# A nanobody against the plant 18 kDa Sin3-associated polypeptide

This site on the 18 kDa Sin3-associated polypeptide of green plants poses a mixed chemical problem. A charged loop lies beside a strand bearing aromatic and aliphatic side chains, and a helix sets glutamates among nonpolar residues. A binder has to cover the greasy patches while compensating any polar group it takes away from water.

Target sequence: MAEGQRRPGRQMPPPGRGPPPPPPAKPAAPRLEPVDREKTCPLLLRVFTKVGGHHSDEDFAVRGKEPKDEVQIYTWMDATLRELTDLVKEVAPEARRRDAILSFAFVYPDKRGRFVVREVGRTFSYPNGRRPDSGSKALGDLSFQIGDYLDVAILTQ

Starting nanobody: EVQLVESGGGLVQPGGSLRLSCAASGFTLSYFLMAWFRQAPGKEREGVSGIFSLGGETYYADSVKGRFTISSDNAKNTVYLQMNSLRPEDTAVYYCARAWPVGVGRISERLFTYWGKGTLVTVSS

Structure prediction before any mutation:
């Protein structure tokens, strides 16, 4: 049943939505169920990286004119920011610095149809266990929606 | 349970052809990066060719480009390696392997976590 759907990705902004809801509160309670990756079609994740800070909303204002240095990753909704950090380190040497911090933001259209960049979590490139980061949070925990882009700021501590 | 079963190896003269098959079970083949590796006696295992059907991508080592063709039949959950113009240096055990579909653009053995048992290809007069 694996029929790929290709989006033309050209010229027309998607319909807008409001900001994502806050991450779910976790009393003692439910988590995003792991995906059966063996039988679930992966989603395409367009990833944009930038040293020193996130791209601006204006950088995504025109469909088809997104920043040029994108990386395409196929993954699943249960991918954590730790897993994504490791993938970013494969393609972005700046992320492999010992003191690197990766800030993850989702890029999506707001209710007015304008693309916005909204930070959802940060990870240490080399976690040391003493300081918590967002590495255990999965895309689904952070309210990622299929079609969102991922903007990754590569920062220093 | 993920399983990869290779077949189609054998003895062939230089200049000949063989087609290898890798029958996959326990997962949807087109969702993953599939690759052929080979290991000649006394040599390190090396990547030969890869295919990621969902992403529409194929990869070839320089030593086989133009002679080998990778393909998949998603209805049969099977990957093929068509090997033409075989040379004695193609003699090796050929392995089928699966990796997560990470877009690294090349076949690195470190990405592959599931492996078949291999099928022997011997090219000699």
């Amino acid at each position: 049943m694996a029929e790929g759907q290709r989006r033309p990705g050209r010229q027309m902004p998607p319909p807008g939505r409001g900001p994502p809801p806050p991450p779910p509160a976790k009393p003692a309670a439910p988590r995003l169920e792991p995906v059966d990756r063996e039988k679930t079609c992966p989603l395409l994740l367009r990833v944009f990286t930038k040293v020193g800070g996130h791209h601006s909303d204006e950088d995504f204002a025109v469909r088809g004119k997104e920043p040029k240095d994108e990386v395409q990753i196929y993954t699943w909704m249960d991918a954590t920011l730790r897993e994504l950090t490791d993938l970013v380190k494969e393609v972005a040497p700046e992320a492999r610095r010992r003191d690197a911090i990766l800030s993850f933001a989702f890029v999506y259209p707001d209710k007015r149809g304008r693309f916005v960049v909204r930070e959802v979590g940060r990870t240490f490139s080399y976690p040391n266990g003493r300081r918590p980061d967002s590495g255990s949070k999965a895309l689904g925990d952070l309210s990622f929606q299929i079609g969102d882009y991922l903007d990754v700021a590569i920062l220093t501590q | 349970e993920v399983q990869l079963v290779e077949s189609g190896g054998g003895l062939v003269q230089p200049g000949g052809s063989l087609r290898l098959s890798c029958a996959a079970s326990g997962f949807t083949l087109s969702y993953f990066l599939m690759a052929w590796f080979r290991q000649a006696p006394g040599k390190e295992r090396e990547g030969v060719s890869g295919i990621f059907s969902l992403g529409g991508e194929t990869y070839y080592a320089d030593s086989v480009k133009g002679r080998f063709t990778i393909s998949s039949d998603n209805a049969k959950n099977t990957v093929y390696l068509q090997m033409n113009s075989l040379r004695p240096e193609d003699t090796a055990v050929y392995y089928c392997a699966r990796a997560w579909p990470v877009g690294v653009g090349r076949i690195s053995e470190r990405l592959f976590t599931y492996w078949g048992k291999g099928t022997l290809v011997t090219v000699s007069s």

All structures and binding outcomes here are computed predictions, not measurements. Numbering runs sequentially along each chain and follows no antibody scheme. Each candidate is built from the current lead and compared with it.

In the starting model, the binder's CDR1 covers the target loop from Glu38 to Pro42, and CDR2 rests against target Tyr74. CDR3 pairs its Arg98 with target Glu38, then reaches across target Trp76 and Tyr74 to Leu87 on the helix.

## The Glu38 loop and Tyr74

Predicted affinity for Y31K+P101G goes down sharply. Binder Tyr31 lies along target Lys39 through Pro42, and binder Pro101 meets target Tyr74 and Trp76, but the mutant cannot be placed reliably. Losing a broad ring and loosening CDR3 are both plausible causes.

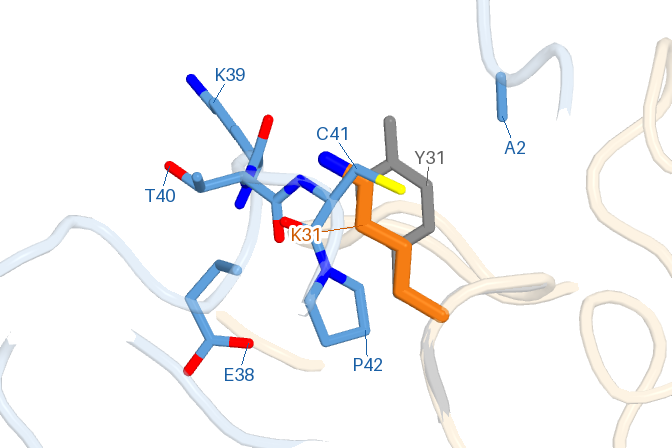
Y31K laid onto the earlier pose near target Glu38 to Pro42, with the old side chain gray, the new one orange and target residues blue. Each close-up shows one of several predicted models, with close polar atoms joined by dashes; the discussion ignores those that don't recur across predictions.

Our model suggests that F52Y+V102F severely hinders recognition. In the lead, binder Phe52 contacts target Tyr74 and binder Val102 contacts target Leu87; after mutation, no convincing complex forms. The added hydroxyl may lack a partner, or the ring at 102 may be too bulky.

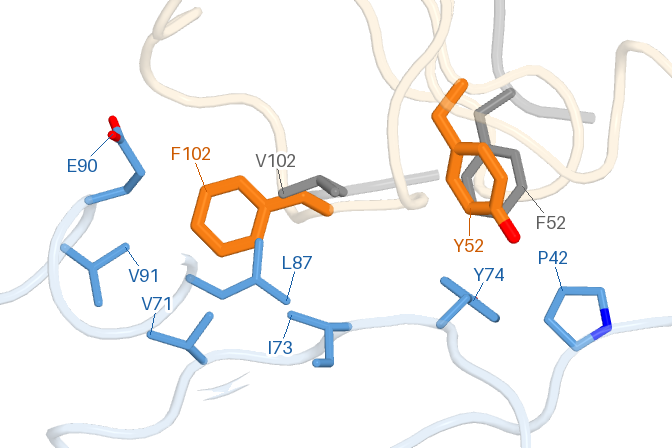
V102F and F52Y with target Ile73, Tyr74, Leu87 and Val91.

Modelled affinity after T28V+Y31W+F32Y is reduced. Binder Trp31 keeps the loop contacts of tyrosine. Binder Tyr32 stays against target Trp76 but trades contact with Glu38 for a hydrogen bond to the Arg37 backbone, and binder Val28 loses the backbone hydrogen bond that threonine makes with Glu38. A looser hold on that glutamate may outweigh two gains: binder Val2 reaches it, and binder Ser108 hydrogen-bonds to target Glu90.

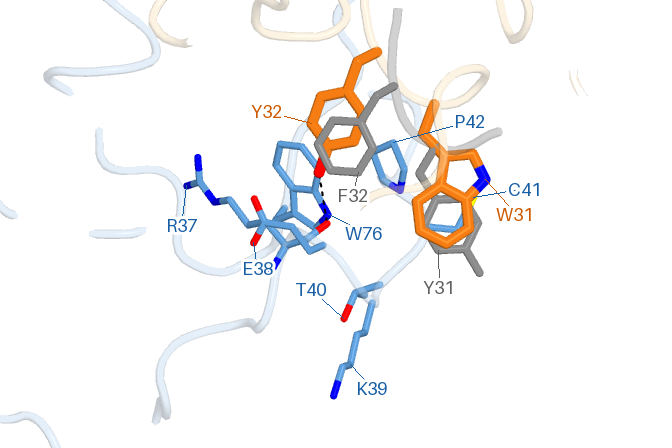
Y31W and F32Y beside target Arg37 to Pro42 and Trp76.

Predicted affinity for G26D+R98T+P101G falls steeply, and the model finds no dependable placement. Threonine cannot reproduce the salt bridge from binder Arg98 to target Glu38, while aspartate puts a like charge where binder Gly26 grazes that same residue. Either could hurt, as could the loss of proline.

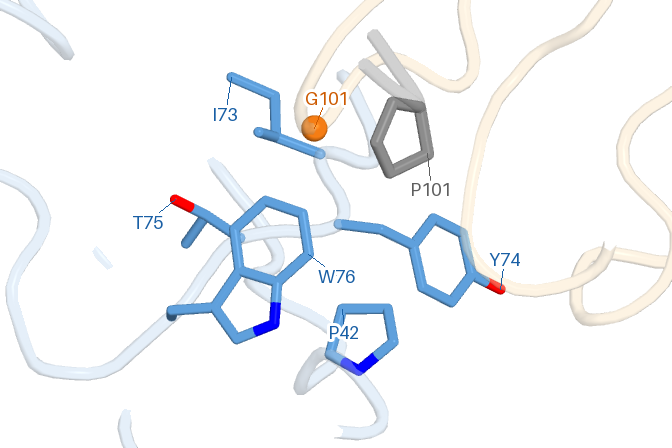
P101G with target Pro42 and Ile73 to Trp76.

The model suggests that T28L+R98T also greatly hinders recognition. Both original residues engage target Glu38, one through the backbone and one through charge, and the mutant has no well-defined binding mode. Suspicion falls on R98T again, though it is not tested alone.

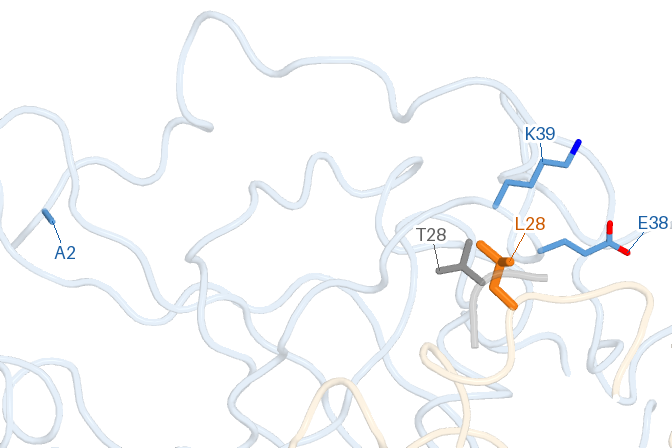
T28L next to target Glu38 and Lys39.

## Between the strand and the helix

Computed affinity after T28S+W100R+G103F is essentially unchanged. Binder Ser28 keeps the backbone bond to target Glu38, but Arg100 gives up tryptophan's contacts with target Arg37 and Trp76. Where binder Gly103 only brushes target Gln72, phenylalanine reaches Val71, Ile73, Leu87, Glu90 and Val91.

The pose shifts: binder Val104 pairs backbones with target Gln72 and meets Tyr74, which binder Pro101 leaves. New nonpolar burial may be offsetting the lost tryptophan. The starting design remains the lead.

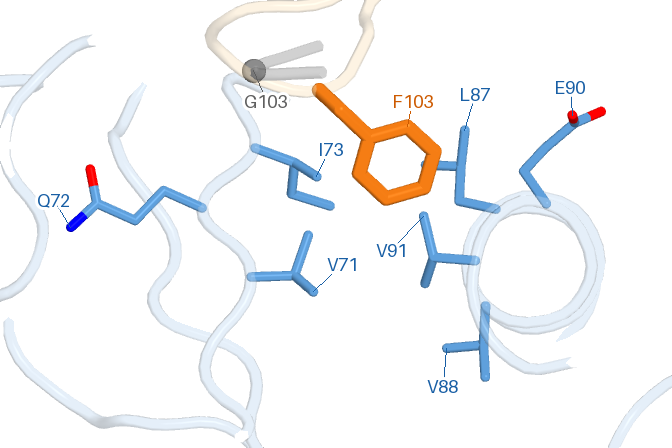
G103F among target Val71, Ile73, Leu87, Glu90 and Val91, with the old binder laid onto the new pose.

Predicted affinity for R98I+V102W drops heavily, leaving no trustworthy complex to inspect. Isoleucine removes the charge that pairs with target Glu38, and tryptophan puts a large ring where valine meets target Leu87. Both kinds of change appear in earlier losses, so either may be responsible.

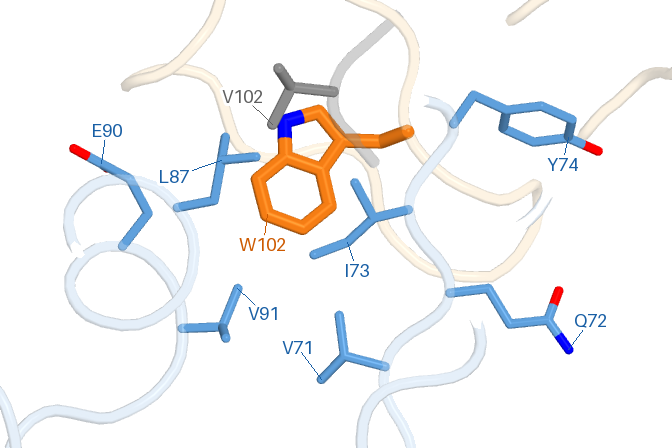
V102W with target Ile73, Tyr74, Leu87 and Val91.

Our model suggests that G55A+V102I enhances recognition, and this candidate becomes the current lead. Binder Ala55 turns glycine's glancing approach to target Tyr74 into a proper contact. Binder Ile102 leans on target Ile73, where valine favors Leu87. Binder Pro101 also gains target Pro42, and binder Ser108 hydrogen-bonds to target Glu90. Each mutation adds just one carbon, which may fill space without crowding it.

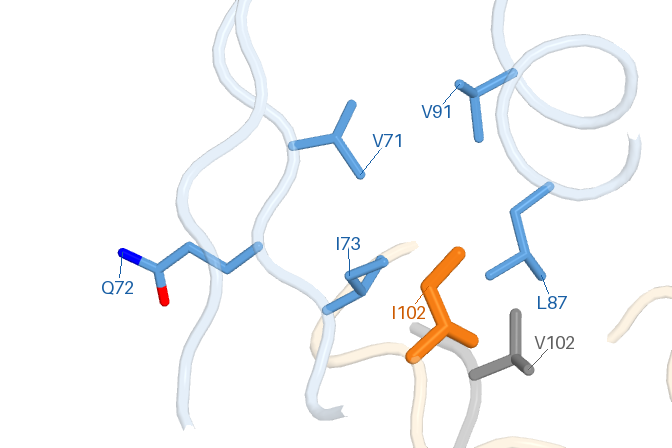
V102I among target Val71, Gln72, Ile73, Leu87 and Val91.

Expected affinity after S30R+A99S+S108R is improved, and all three mutations carry forward. Binder positions 30 and 99 have no lasting target contact before or after. Binder Arg108 loses serine's hydrogen bond and only skims target Glu90 and Val91. Binder Trp100 loses target Ala79, and binder Pro101 loses target Pro42 and Trp76. These contacts do not explain the gain, although positive charge near the acidic helix might contribute.

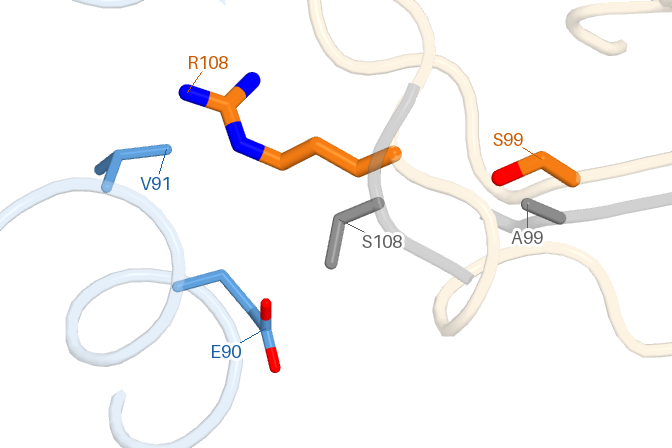
S108R and A99S, with target Glu90 and Val91.

## The acidic helix and the aromatic contacts

Predicted affinity for F32I+R110Q+L111Y goes far down. In the lead, binder Phe32 sits against target Glu38 and Trp76, while binder Arg110 and Leu111 both contact target Glu90, the arginine through a salt bridge. The mutant has no reliable pose, perhaps because it weakens the loop and helix contacts at once.

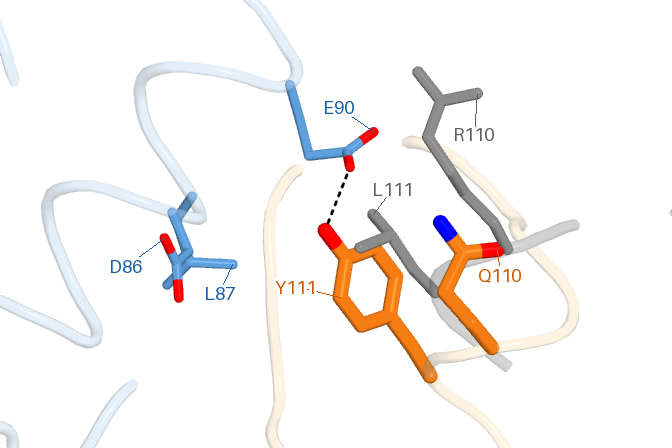
L111Y and R110Q near target Asp86, Leu87 and Glu90.

The model suggests that P101R+G103L has little effect on recognition, so the lead stands. Binder Arg101 forms a salt bridge with target Asp86 and contacts Leu87, while binder Leu103 reaches target Val91. The backbone bonds to target Tyr74 and Gln72 pass from binder positions 101 and 103 to Ile102 and Val104, a slip of one residue. Binder Trp100 loses its hydrogen bond to the target Tyr74 backbone and its contacts with Thr75 and Glu83, which may cancel the gains.

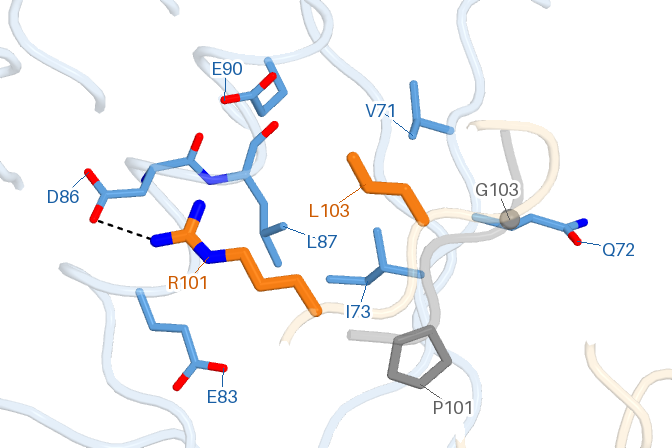
P101R and G103L with target Gln72, Ile73, Asp86 and Leu87, the old binder laid onto the new pose.

Computed affinity after F32D+P101F+R110M is greatly reduced, with no credible bound structure. Aspartate replaces a ring beside target Glu38 and probably repels it, and methionine cannot keep the salt bridge to target Glu90. Phenylalanine may also crowd the spot where binder Pro101 pairs with the target Tyr74 backbone.

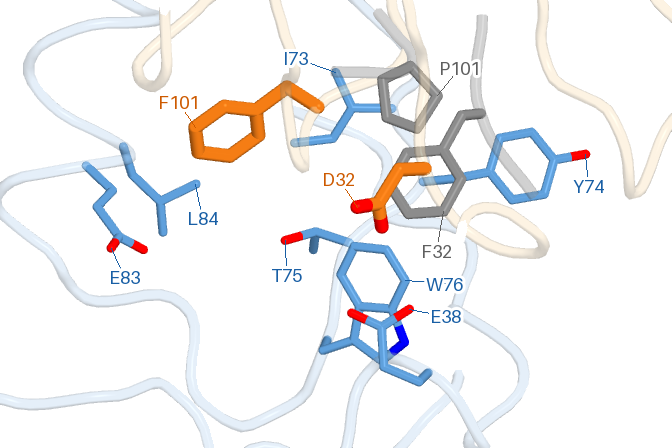
P101F and F32D with target Glu38, Tyr74, Trp76 and Glu83.

Predicted affinity for T28S+Y31D falls sharply, and the model cannot settle on a pose. Serine at binder position 28 preserves the bond to target Glu38 in an earlier candidate, so Y31D is the likelier cause. Like lysine, aspartate offers no flat face to lay along target Lys39 through Pro42.

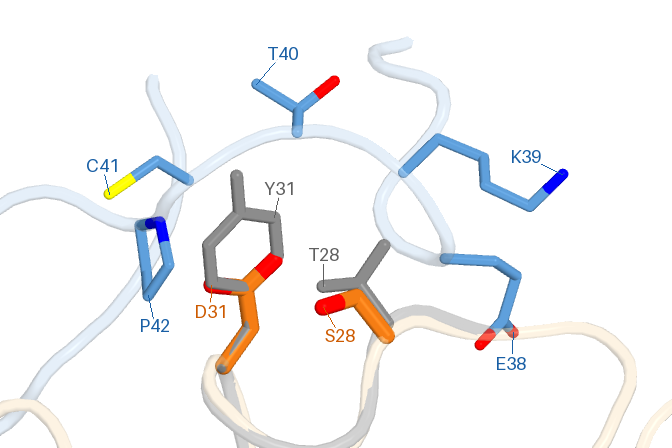
Y31D and T28S laid onto the earlier pose beside target Glu38 to Pro42.

Our model suggests that F27W+F52R+R108Y strongly hinders recognition. Yet binder Trp27 still meets target Glu38, binder Arg52 still meets target Tyr74, and binder Tyr108 makes fuller contact with target Glu90 than arginine does. The contacts leave the loss unexplained. One possibility is the cost of adding a charge against Tyr74 while removing one near Glu90.

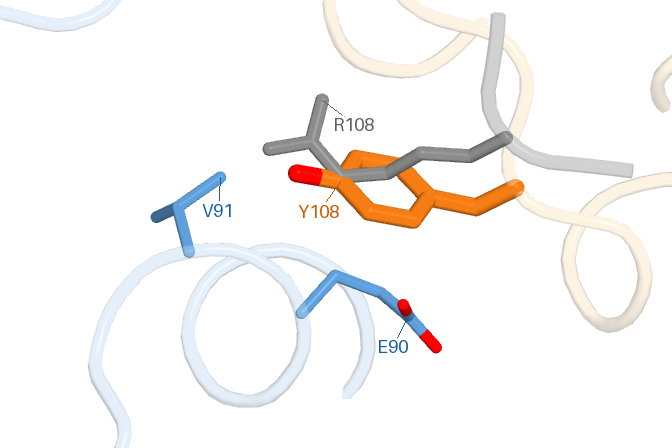
R108Y beside target Glu90 and Val91.

## CDR3 along the target strand

Modelled affinity after F32A+W100P+I102V is much reduced, and the binder's placement becomes uncertain. In the lead, binder Trp100 touches target Arg37, Thr75, Trp76, Glu83 and Leu87 and hydrogen-bonds to the Tyr74 backbone. Proline can replace little of this, and alanine removes the ring of binder Phe32 from target Glu38 and Trp76. Binder Ile102 makes only light contacts here, so the two lost aromatics are the more probable cause.

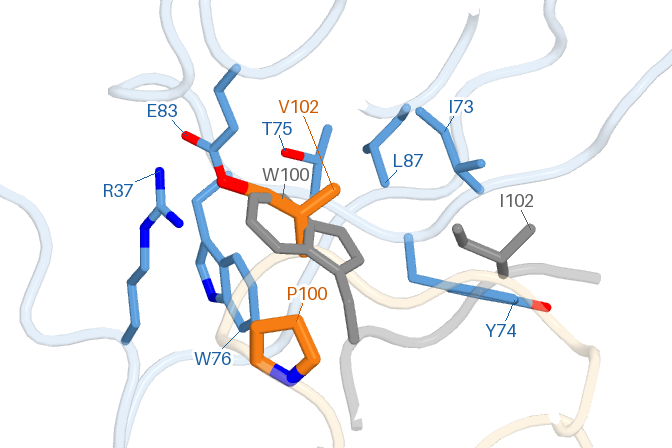
W100P and I102V with target Arg37, Ile73 to Trp76, Glu83 and Leu87.

Predicted affinity for I102V+G103L+R106L goes up, making it the lead. The pose shifts, and binder Val102 now lies against target Tyr74 and pairs with its backbone. Binder Leu103 nestles among target Ile73, Leu87, Glu90 and Val91, while binder Val104 takes over glycine's backbone bond to target Gln72. Binder Leu106 grazes target Val91, where arginine has no steady partner.

Binder Pro101 gains target Leu87, whereas binder Trp100 loses Leu87, Thr75 and its bond to Tyr74. Burying Leu103 plausibly helps, but the same mutation brings no net gain alongside P101R, so the credit belongs to the combination.

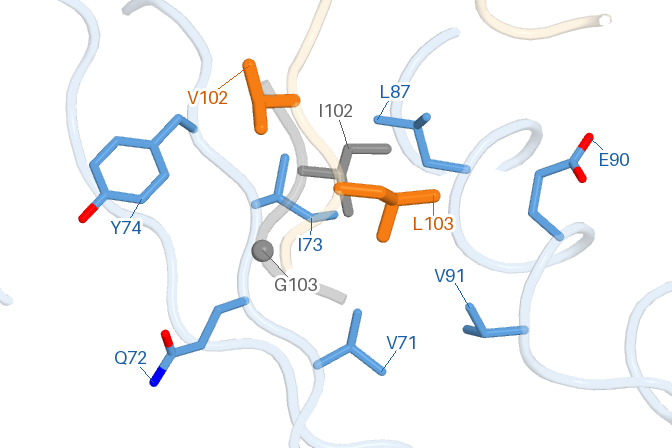
G103L and I102V with target Val71 to Tyr74, Leu87, Glu90 and Val91, the old binder laid onto the new pose.

## The whole interface

This last candidate is the best overall, with a confidently modelled interface and far better predicted binding than the start. It carries S30R+G55A+A99S+G103L+R106L+S108R, with position 102 back at valine.

Final sequence: EVQLVESGGGLVQPGGSLRLSCAASGFTLRYFLMAWFRQAPGKEREGVSGIFSLAGETYYADSVKGRFTISSDNAKNTVYLQMNSLRPEDTAVYYCARSWPVLVGLIRERLFTYWGKGTLVTVSS

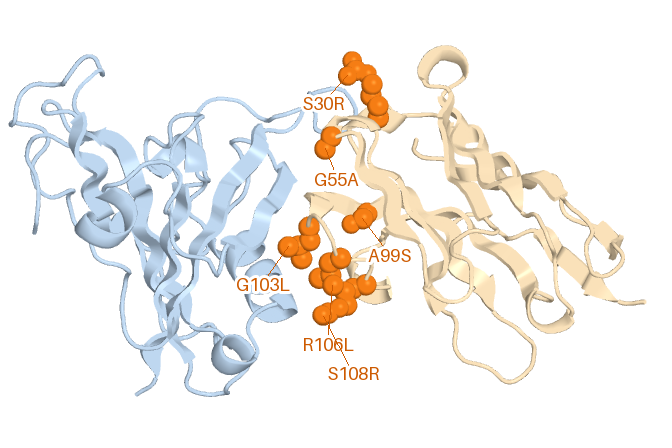
The final complex, with the target pale blue, the binder pale orange and side chains that differ from the start as orange spheres.

At the target's Glu38 loop, the predictions favor aromatic binder residues at 27, 31 and 32, a backbone hydrogen bond from position 28, and Arg98 as the countercharge. Around target Tyr74, they favor the binder's nonpolar Phe52, Leu54 and small Ala55.

In CDR3, they favor keeping Trp100 and Pro101, with compact aliphatic residues at 102 and 104 pairing backbones with the target strand. Between them, a larger hydrophobic side chain at 103 fills the space from target Ile73 to the helix. Target Glu90 is best met by salt bridges from binder Arg108 and Arg110, with Leu111 alongside.

Every candidate combines mutations, so warnings about single positions are inferences. With that limit, the predictions argue against a charge at binder position 31 or 52, a nonaromatic residue at 32, proline at 100, glycine or phenylalanine at 101, a bulky ring at 102, and the loss of Arg98 or Arg110.